User: The target is the protein component of ribonuclease P: MQSRFRLSEDKRFAEIHREGLSVANRLLVVRVLKNDLSHNRYAFMVSKRLGNAVTRNRIRRRLREVVRNTRLRNGWDAVFIVRKGAESADFGALRQSARNVLSRANILDKDSEKETL
The starting binder is a nanobody: QVQLQESGGGLVQAGGSLRLSCAVSGSSVSSYVMDWYRQAPGKQRELVASLGRNGYSLYADSVKGRFTITRDNAKNTVYLQMNSLKPEDTAVYYCHAERLIGRRTNPSEKYWGQGTQVTVSS

Computed backbone of the complex, before any changes:
Amino acid sequence: MQSRFRLSEDKRFAEIHREGLSVANRLLVVRVLKNDLSHNRYAFMVSKRLGNAVTRNRIRRRLREVVRNTRLRNGWDAVFIVRKGAESADFGALRQSARNVLSRANILDKDSEKETL
Amino acid sequence: QVQLQESGGGLVQAGGSLRLSCAVSGSSVSSYVMDWYRQAPGKQRELVASLGRNGYSLYADSVKGRFTITRDNAKNTVYLQMNSLKPEDTAVYYCHAERLIGRRTNPSEKYWGQGTQVTVSS
Repeated sequence: MQSRFRLSEDKRFAEIHREGLSVANRLLVVRVLKNDLSHNRYAFMVSKRLGNAVTRNRIRRRLREVVRNTRLRNGWDAVFIVRKGAESADFGALRQSARNVLSRANILDKDSEKETL
Repeated sequence: QVQLQESGGGLVQAGGSLRLSCAVSGSSVSSYVMDWYRQAPGKQRELVASLGRNGYSLYADSVKGRFTITRDNAKNTVYLQMNSLKPEDTAVYYCHAERLIGRRTNPSEKYWGQGTQVTVSS
């Protein structure tokens, strides 16, 4: 994921934790907060308890692929917190989980929802 | 051509209630994600409530349980019911509508209302 689309600042993570809006399902939590940019930024938090580096990087790559291929409202910072069970989910299940929380956070466009449903 | 007109603001005592309205003209309200933002003097505009095209509602933690966003498609209007109002809720409230155009991430249609003042006295 190109660096301009990456969240990396500790101060911004604290703001998202404190002021962000949260949506959860079985595999994921997403916290979202409006930014002042013309594009979205993402972080994918994958705990070491979910597996080794290979497993964790696979989960991150899959989630990056989902956000890259999903039409989203621009101007949002989104932190995905990956829950236990995601390490065993196939790509389709993880994609549906990500699209579900993004839709319920009102960031996913309705046309992209029709592609999922 | 699409216009948003807020109404229903005013002065209210703490603990009171107001219902804000956002009338949409020039397009169907159901075509948009409809948001309410607020801006207090000297502060950044903050999202208060959001109602997706799919019917999901989402609220800022500071208003959750007190505010309710709804849509009436027949009247082409979005409402914000505000209960148990606090002085901290004092702000100009803005209605906002957004939809993405086609399959591109840009451009999107975005529209803002002019705002309605809500003042909550102690």
Where do they meet?

Expert: The nanobody covers a target loop running from Arg71 to Asn74, the stretch from Ser103 to Lys110, and strand residues Leu21 and Trp76. All three of its CDR loops take part, along with some framework. Numbering is sequential along each chain, not by an antibody scheme. Every structure and binding outcome here is computed, not measured. Each mutant is compared with the baseline, the best design so far.

User: What happens with phenylalanine in place of the binder's Tyr56, in CDR2?

Expert: Computed binding stays about level, so Tyr56 remains. Either ring packs against target Arg104, and the backbone hydrogen bond to target Asn106 persists. The hydroxyl appears dispensable.

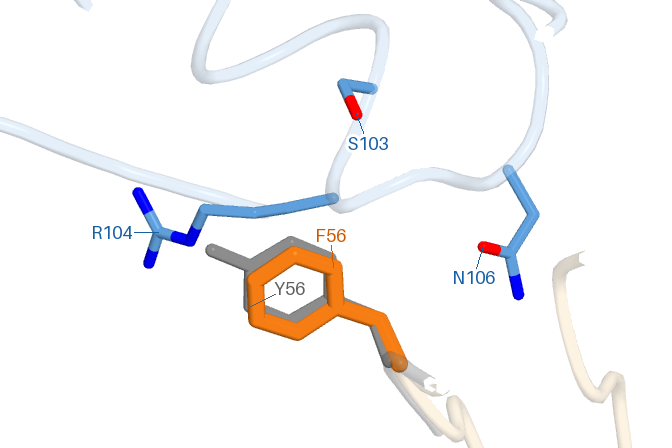
Phenylalanine (orange) in place of binder Tyr56 (gray), with target Ser103, Arg104 and Asn106 in blue. These views use one predicted model apiece and draw its polar contacts as dashes; the text goes by what most predictions agree on, which may be fewer bonds.

User: And tryptophan in place of Val33, in CDR1?

Expert: This is predicted to improve binding, and the mutant becomes the baseline. Valine packs only against target Arg73. Tryptophan also reaches target Asn106, Leu108 and Asp109, and hydrogen-bonds to the Asn106 backbone. Its broad ring, which carries an NH donor, probably helps by bridging the two target segments.

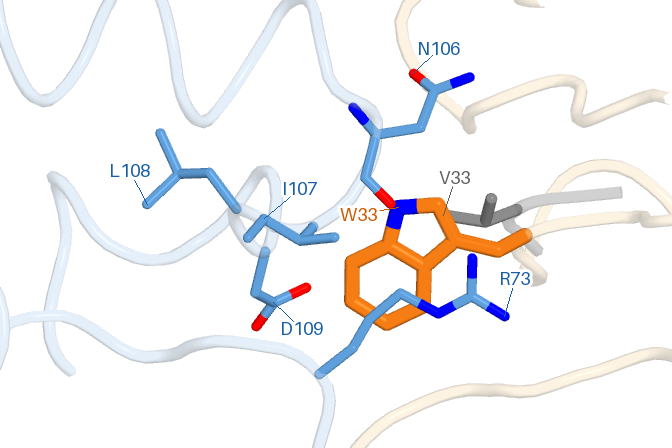
Tryptophan in place of binder Val33, with target Arg73, Asn106, Leu108 and Asp109.

User: What about valine in place of the binder's Arg103, in CDR3?

Expert: Computed binding hardly moves, and the baseline stands. The arginine makes a backbone hydrogen bond to target Arg71, whereas valine only grazes target Arg71 and Glu115. That bond seems to contribute little.

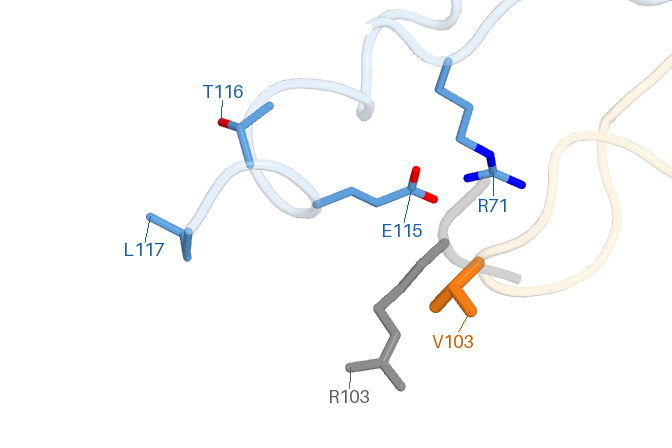
Valine in place of binder Arg103, near target Arg71 and Glu115.

User: Serine in place of the binder's Thr105, in the same loop?

Expert: No real change in binding is predicted, so threonine stays. It packs on target Arg71 and Leu72 and makes a backbone hydrogen bond to target Asn74. Serine, a methyl group smaller, trades these for a hydrogen bond to the Leu72 backbone, apparently an even exchange.

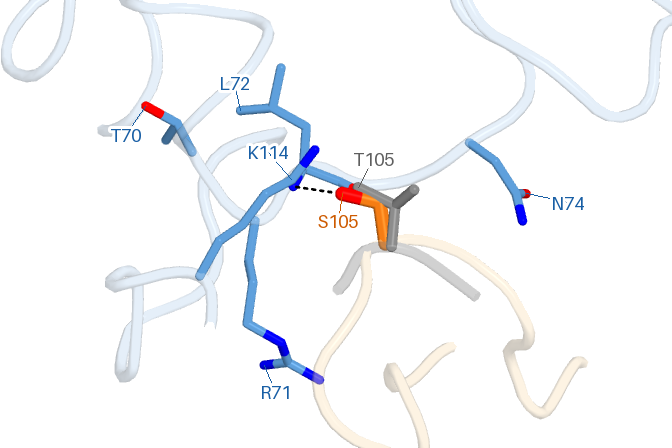
Serine in place of binder Thr105, with target Arg71, Leu72 and Asn74.

User: How does asparagine fare in place of Gly52, in CDR2?

Expert: Computed binding goes down, and glycine is kept. Glycine only brushes target Asn106. Asparagine packs against it and hydrogen-bonds to both it and the target's Ser103 backbone. However, binder Trp33 loses its packing on Asn106, and binder Asn54 loses its hydrogen bonds to Ser103. The new side chain seems to gain contacts at its neighbors' expense.

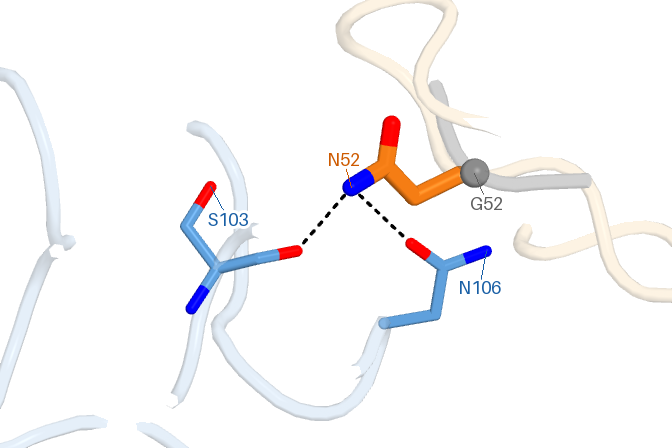
Asparagine in place of binder Gly52, with target Ser103 and Asn106.

User: Threonine in place of the binder's Arg104, in CDR3?

Expert: Predicted binding is essentially unchanged, as is the baseline. The arginine's backbone hydrogen bond to target Arg71 disappears and threonine finds no lasting contact, suggesting that the interface depends little on this position.

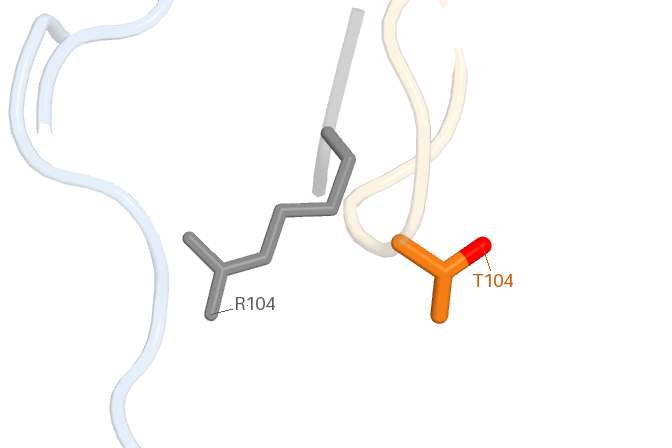
Threonine in place of binder Arg104, with the old binder laid onto the new pose and no target residue near enough to draw.

User: What does asparagine do in place of the binder's Trp33?

Expert: It is predicted to impair binding severely, so tryptophan stays. Asparagine still packs on target Arg73 but loses target Asn106, Leu108 and Asp109, probably for lack of reach. A new backbone hydrogen bond from binder Ile101 to target Arg71 does not make up the difference.

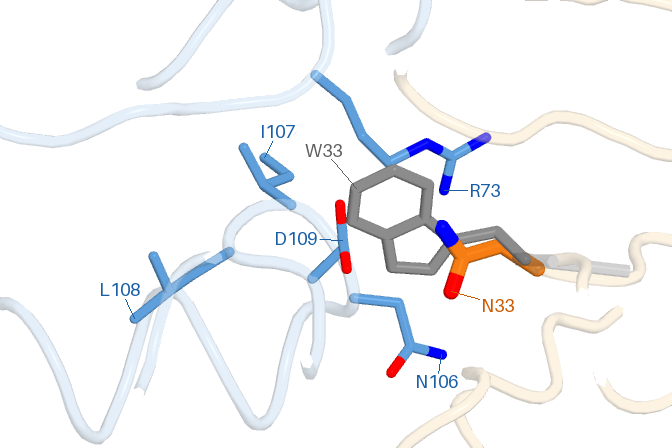
Asparagine in place of binder Trp33, with target Arg73, Asn106, Leu108 and Asp109.

User: And tyrosine in place of the binder's Arg104?

Expert: Computed binding holds about steady, and arginine remains. The backbone hydrogen bond to target Arg71 gives way to a glancing touch. With threonine also tolerated, neither charge nor size appears to matter much here.

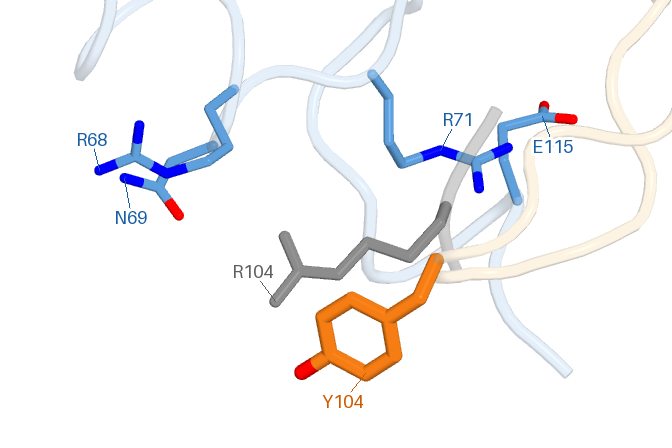
Tyrosine in place of binder Arg104, near target Arg68, Asn69, Arg71 and Glu115.

User: Serine in place of the binder's Trp33?

Expert: Computed binding goes down sharply, leaving the baseline as it is. Serine retains only the packing on target Arg73. Like valine and asparagine, it seems too small to fill the space stretching toward target Asn106 and Leu108.

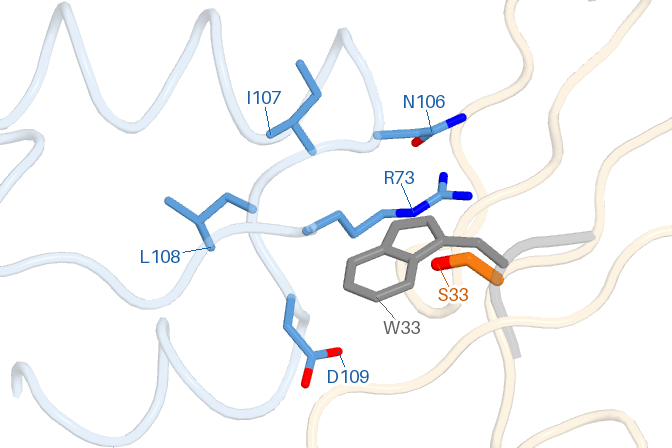
Serine in place of binder Trp33, with target Arg73, Asn106, Leu108 and Asp109.

User: What about tyrosine in place of Glu98, in CDR3?

Expert: The substitution is predicted to impair binding greatly and is not kept. Glutamate packs against target Arg73 and forms a salt bridge with it. The mutant has no reliable pose, so its contacts cannot be read, though lost charge and added bulk are plausible causes.

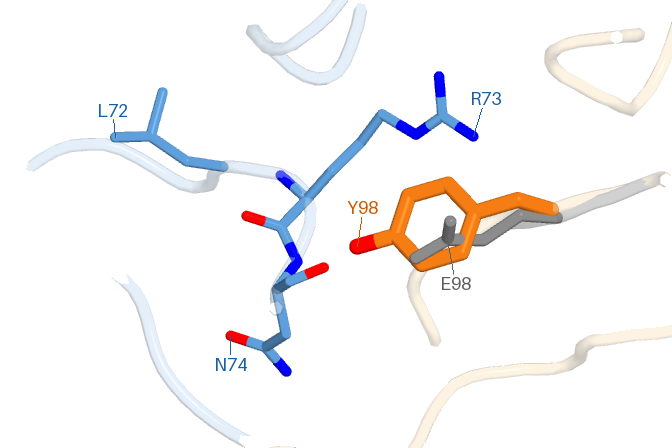
Tyrosine in place of binder Glu98, with the mutant laid onto the earlier pose near target Leu72, Arg73 and Asn74.

User: And aspartate in place of that Glu98?

Expert: Computed binding goes up, making this the baseline. The salt bridge to target Arg73 survives, although the position no longer packs on it and binder Trp33 stops packing on target Leu108. The contacts do not explain the gain; perhaps the shorter side chain holds its charge in place with less freedom to lose.

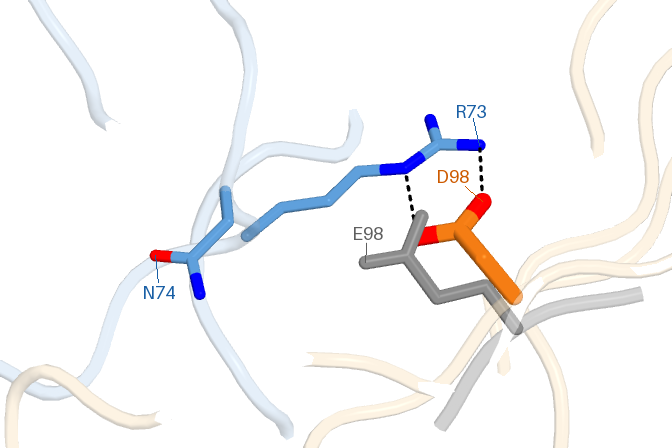
Aspartate in place of binder Glu98, with target Arg73 and Asn74.

User: Glycine in place of Ser57, in CDR2?

Expert: This is predicted to impair binding, so serine stays. Serine makes only slight contact with target Asn106, and glycine has no stable contact at all. Yet binder Asn54 loses its hydrogen bonds to target Ser103, suggesting that glycine's flexibility unsettles the loop.

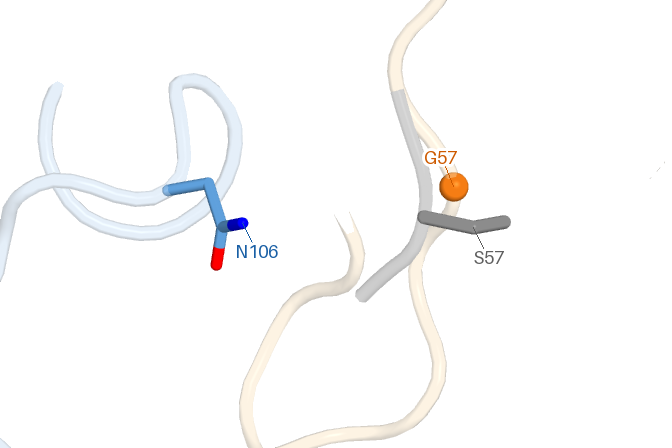
Glycine in place of binder Ser57, near target Asn106.

User: With Asp98 present, what does asparagine do in place of the binder's Trp33?

Expert: Computed binding goes down, though less steeply than before, and tryptophan is retained. Asparagine packs on target Arg73 and hydrogen-bonds to target Asp109, but loses the packing on Asp109 and all contact with target Asn106. Binder Tyr37, Tyr56 and Arg104 gain packing on target Lys34, Ser103 and Asn69, respectively, which may soften the loss.

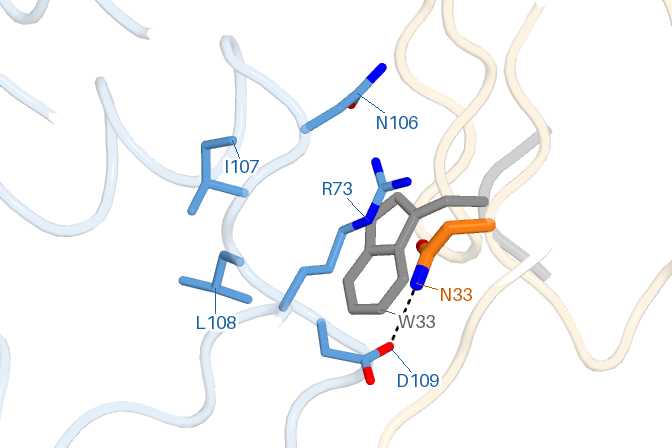
Asparagine in place of binder Trp33, with target Arg73, Asn106 and Asp109.

User: Proline in place of Leu51, in CDR2?

Expert: Proline is predicted to impair binding and is dropped. It makes a backbone hydrogen bond to target Asn106, which leucine scarcely contacts, but the pose shifts. Binder Ser50 loses its backbone bond to Asn106, binder Asn54 its bond to the target's Ser103 backbone, and binder Leu47 its packing on target Leu21. The rigid ring probably distorts this stretch.

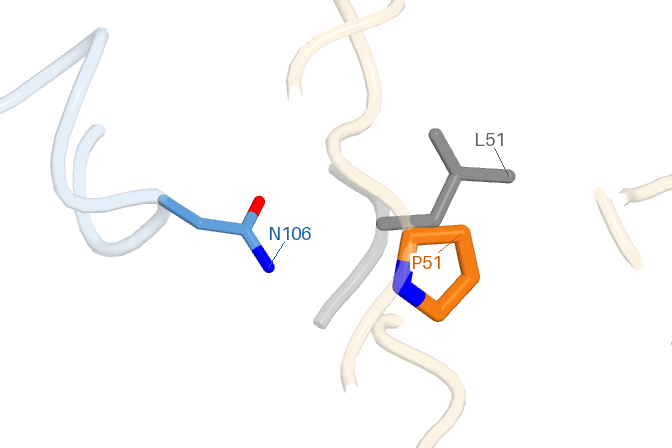
Proline in place of binder Leu51, near target Asn106.

User: Asparagine in place of the binder's Asp98?

Expert: Computed binding goes down a long way, so aspartate stays. Asparagine packs on target Arg73 and hydrogen-bonds to it, but cannot form the salt bridge. Since the two side chains are nearly the same shape, the negative charge is very likely what counts.

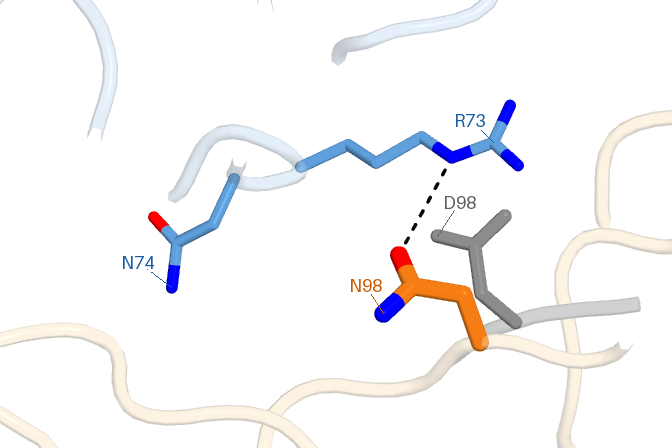
Asparagine in place of binder Asp98, with target Arg73 and Asn74.

User: What about histidine in place of the binder's Gly52?

Expert: It is predicted to impair binding heavily, and glycine remains. Histidine turns a light touch on target Asn106 into packing and a backbone hydrogen bond, and also bonds to the target's Leu108 backbone. Binder Asn106 and Ser108 gain hydrogen bonds to target Arg71 and Asn74. But binder Tyr56 loses its backbone bond to target Asn106, binder Asn54 its bond to the target's Ser103 backbone, and binder Leu47 its packing on target Leu21. Again, a side chain here seems to displace its neighbors.

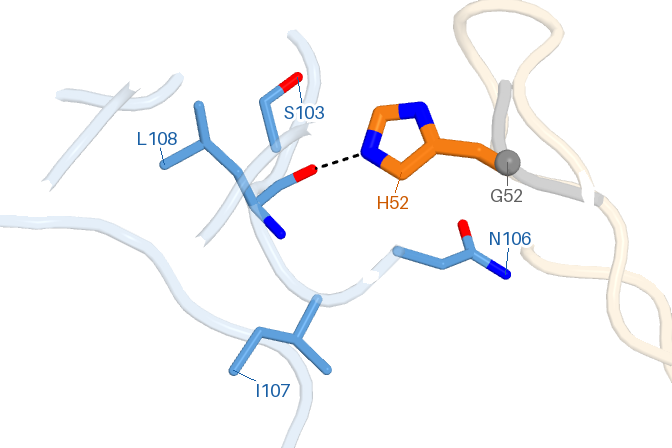
Histidine in place of binder Gly52, with target Ser103, Asn106 and Leu108.

User: Valine in place of Leu58, in CDR2?

Expert: Computed binding goes up, and this mutant takes over as the baseline. Both residues pack on the target's nonpolar Leu21 and Ala105. With valine, binder Ser50 gains a hydrogen bond to target Arg73, while binder Tyr37 and Tyr56 gain packing on target Lys34 and Ser103. The shorter side chain may let the surfaces settle closer.

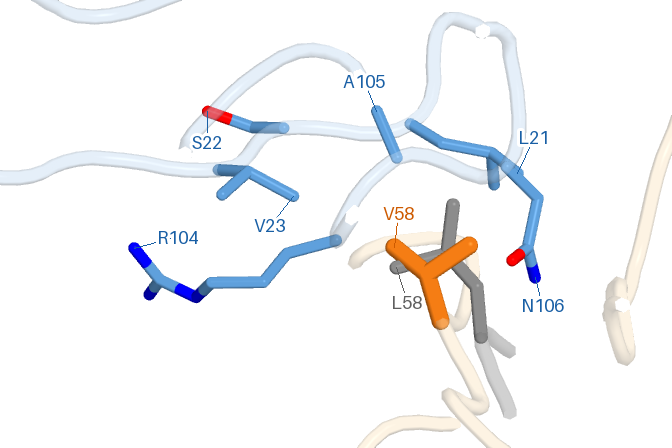
Valine in place of binder Leu58, with target Leu21 and Ala105.

User: And threonine in place of the binder's Gly52?

Expert: Computed binding goes down drastically, so glycine is kept. In this baseline it makes a backbone hydrogen bond to target Asn106, while the mutant yields no trustworthy pose. Together with asparagine and histidine, this suggests there is little room for a side chain.

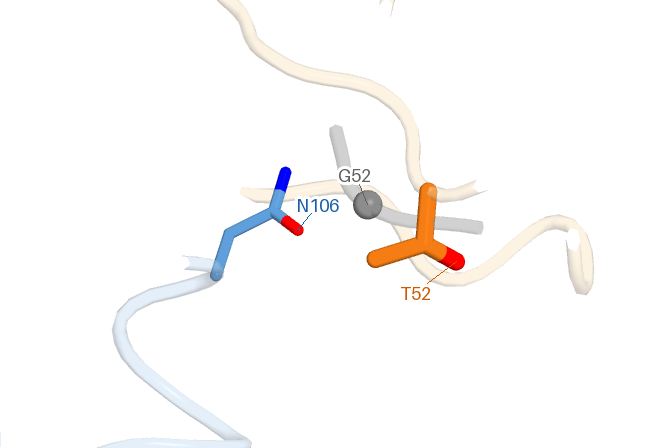
Threonine in place of binder Gly52, near target Asn106.

User: Which design is best overall?

Expert: The one carrying Trp33, Asp98 and Val58. Its interface is modelled with confidence, and its predicted binding is far better than the starting nanobody's.
Its sequence is: QVQLQESGGGLVQAGGSLRLSCAVSGSSVSSYWMDWYRQAPGKQRELVASLGRNGYSVYADSVKGRFTITRDNAKNTVYLQMNSLKPEDTAVYYCHADRLIGRRTNPSEKYWGQGTQVTVSS

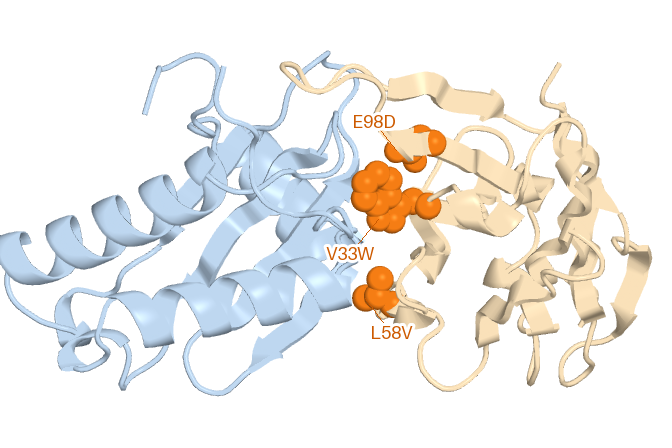
The final complex, with the target in pale blue, the binder in pale orange and the substituted side chains as orange spheres.

User: So what does this target want from a binder?

Expert: The predictions favor a grip centered on target Arg73 and Asn106. At binder position 98 they favor a negative charge facing Arg73, with aspartate ahead of glutamate; binder Asp35 also pairs with that arginine, though it is untested. Position 33 does best with a large aromatic, tryptophan, spanning target Arg73, Asn106 and Asp109. At 58, compact, nonpolar valine suits target Leu21 and Ala105.

The predictions also favor preserving the shape of CDR2, where Ser50, Gly52 and Tyr56 hydrogen-bond to target Asn106 and Asn54 to target Ser103. Either tyrosine or phenylalanine serves at 56, and binder positions 103 to 105 tolerate the substitutions tried. The things to avoid are a neutral residue at 98, a small one at 33, a side chain at 52, proline at 51 and glycine at 57.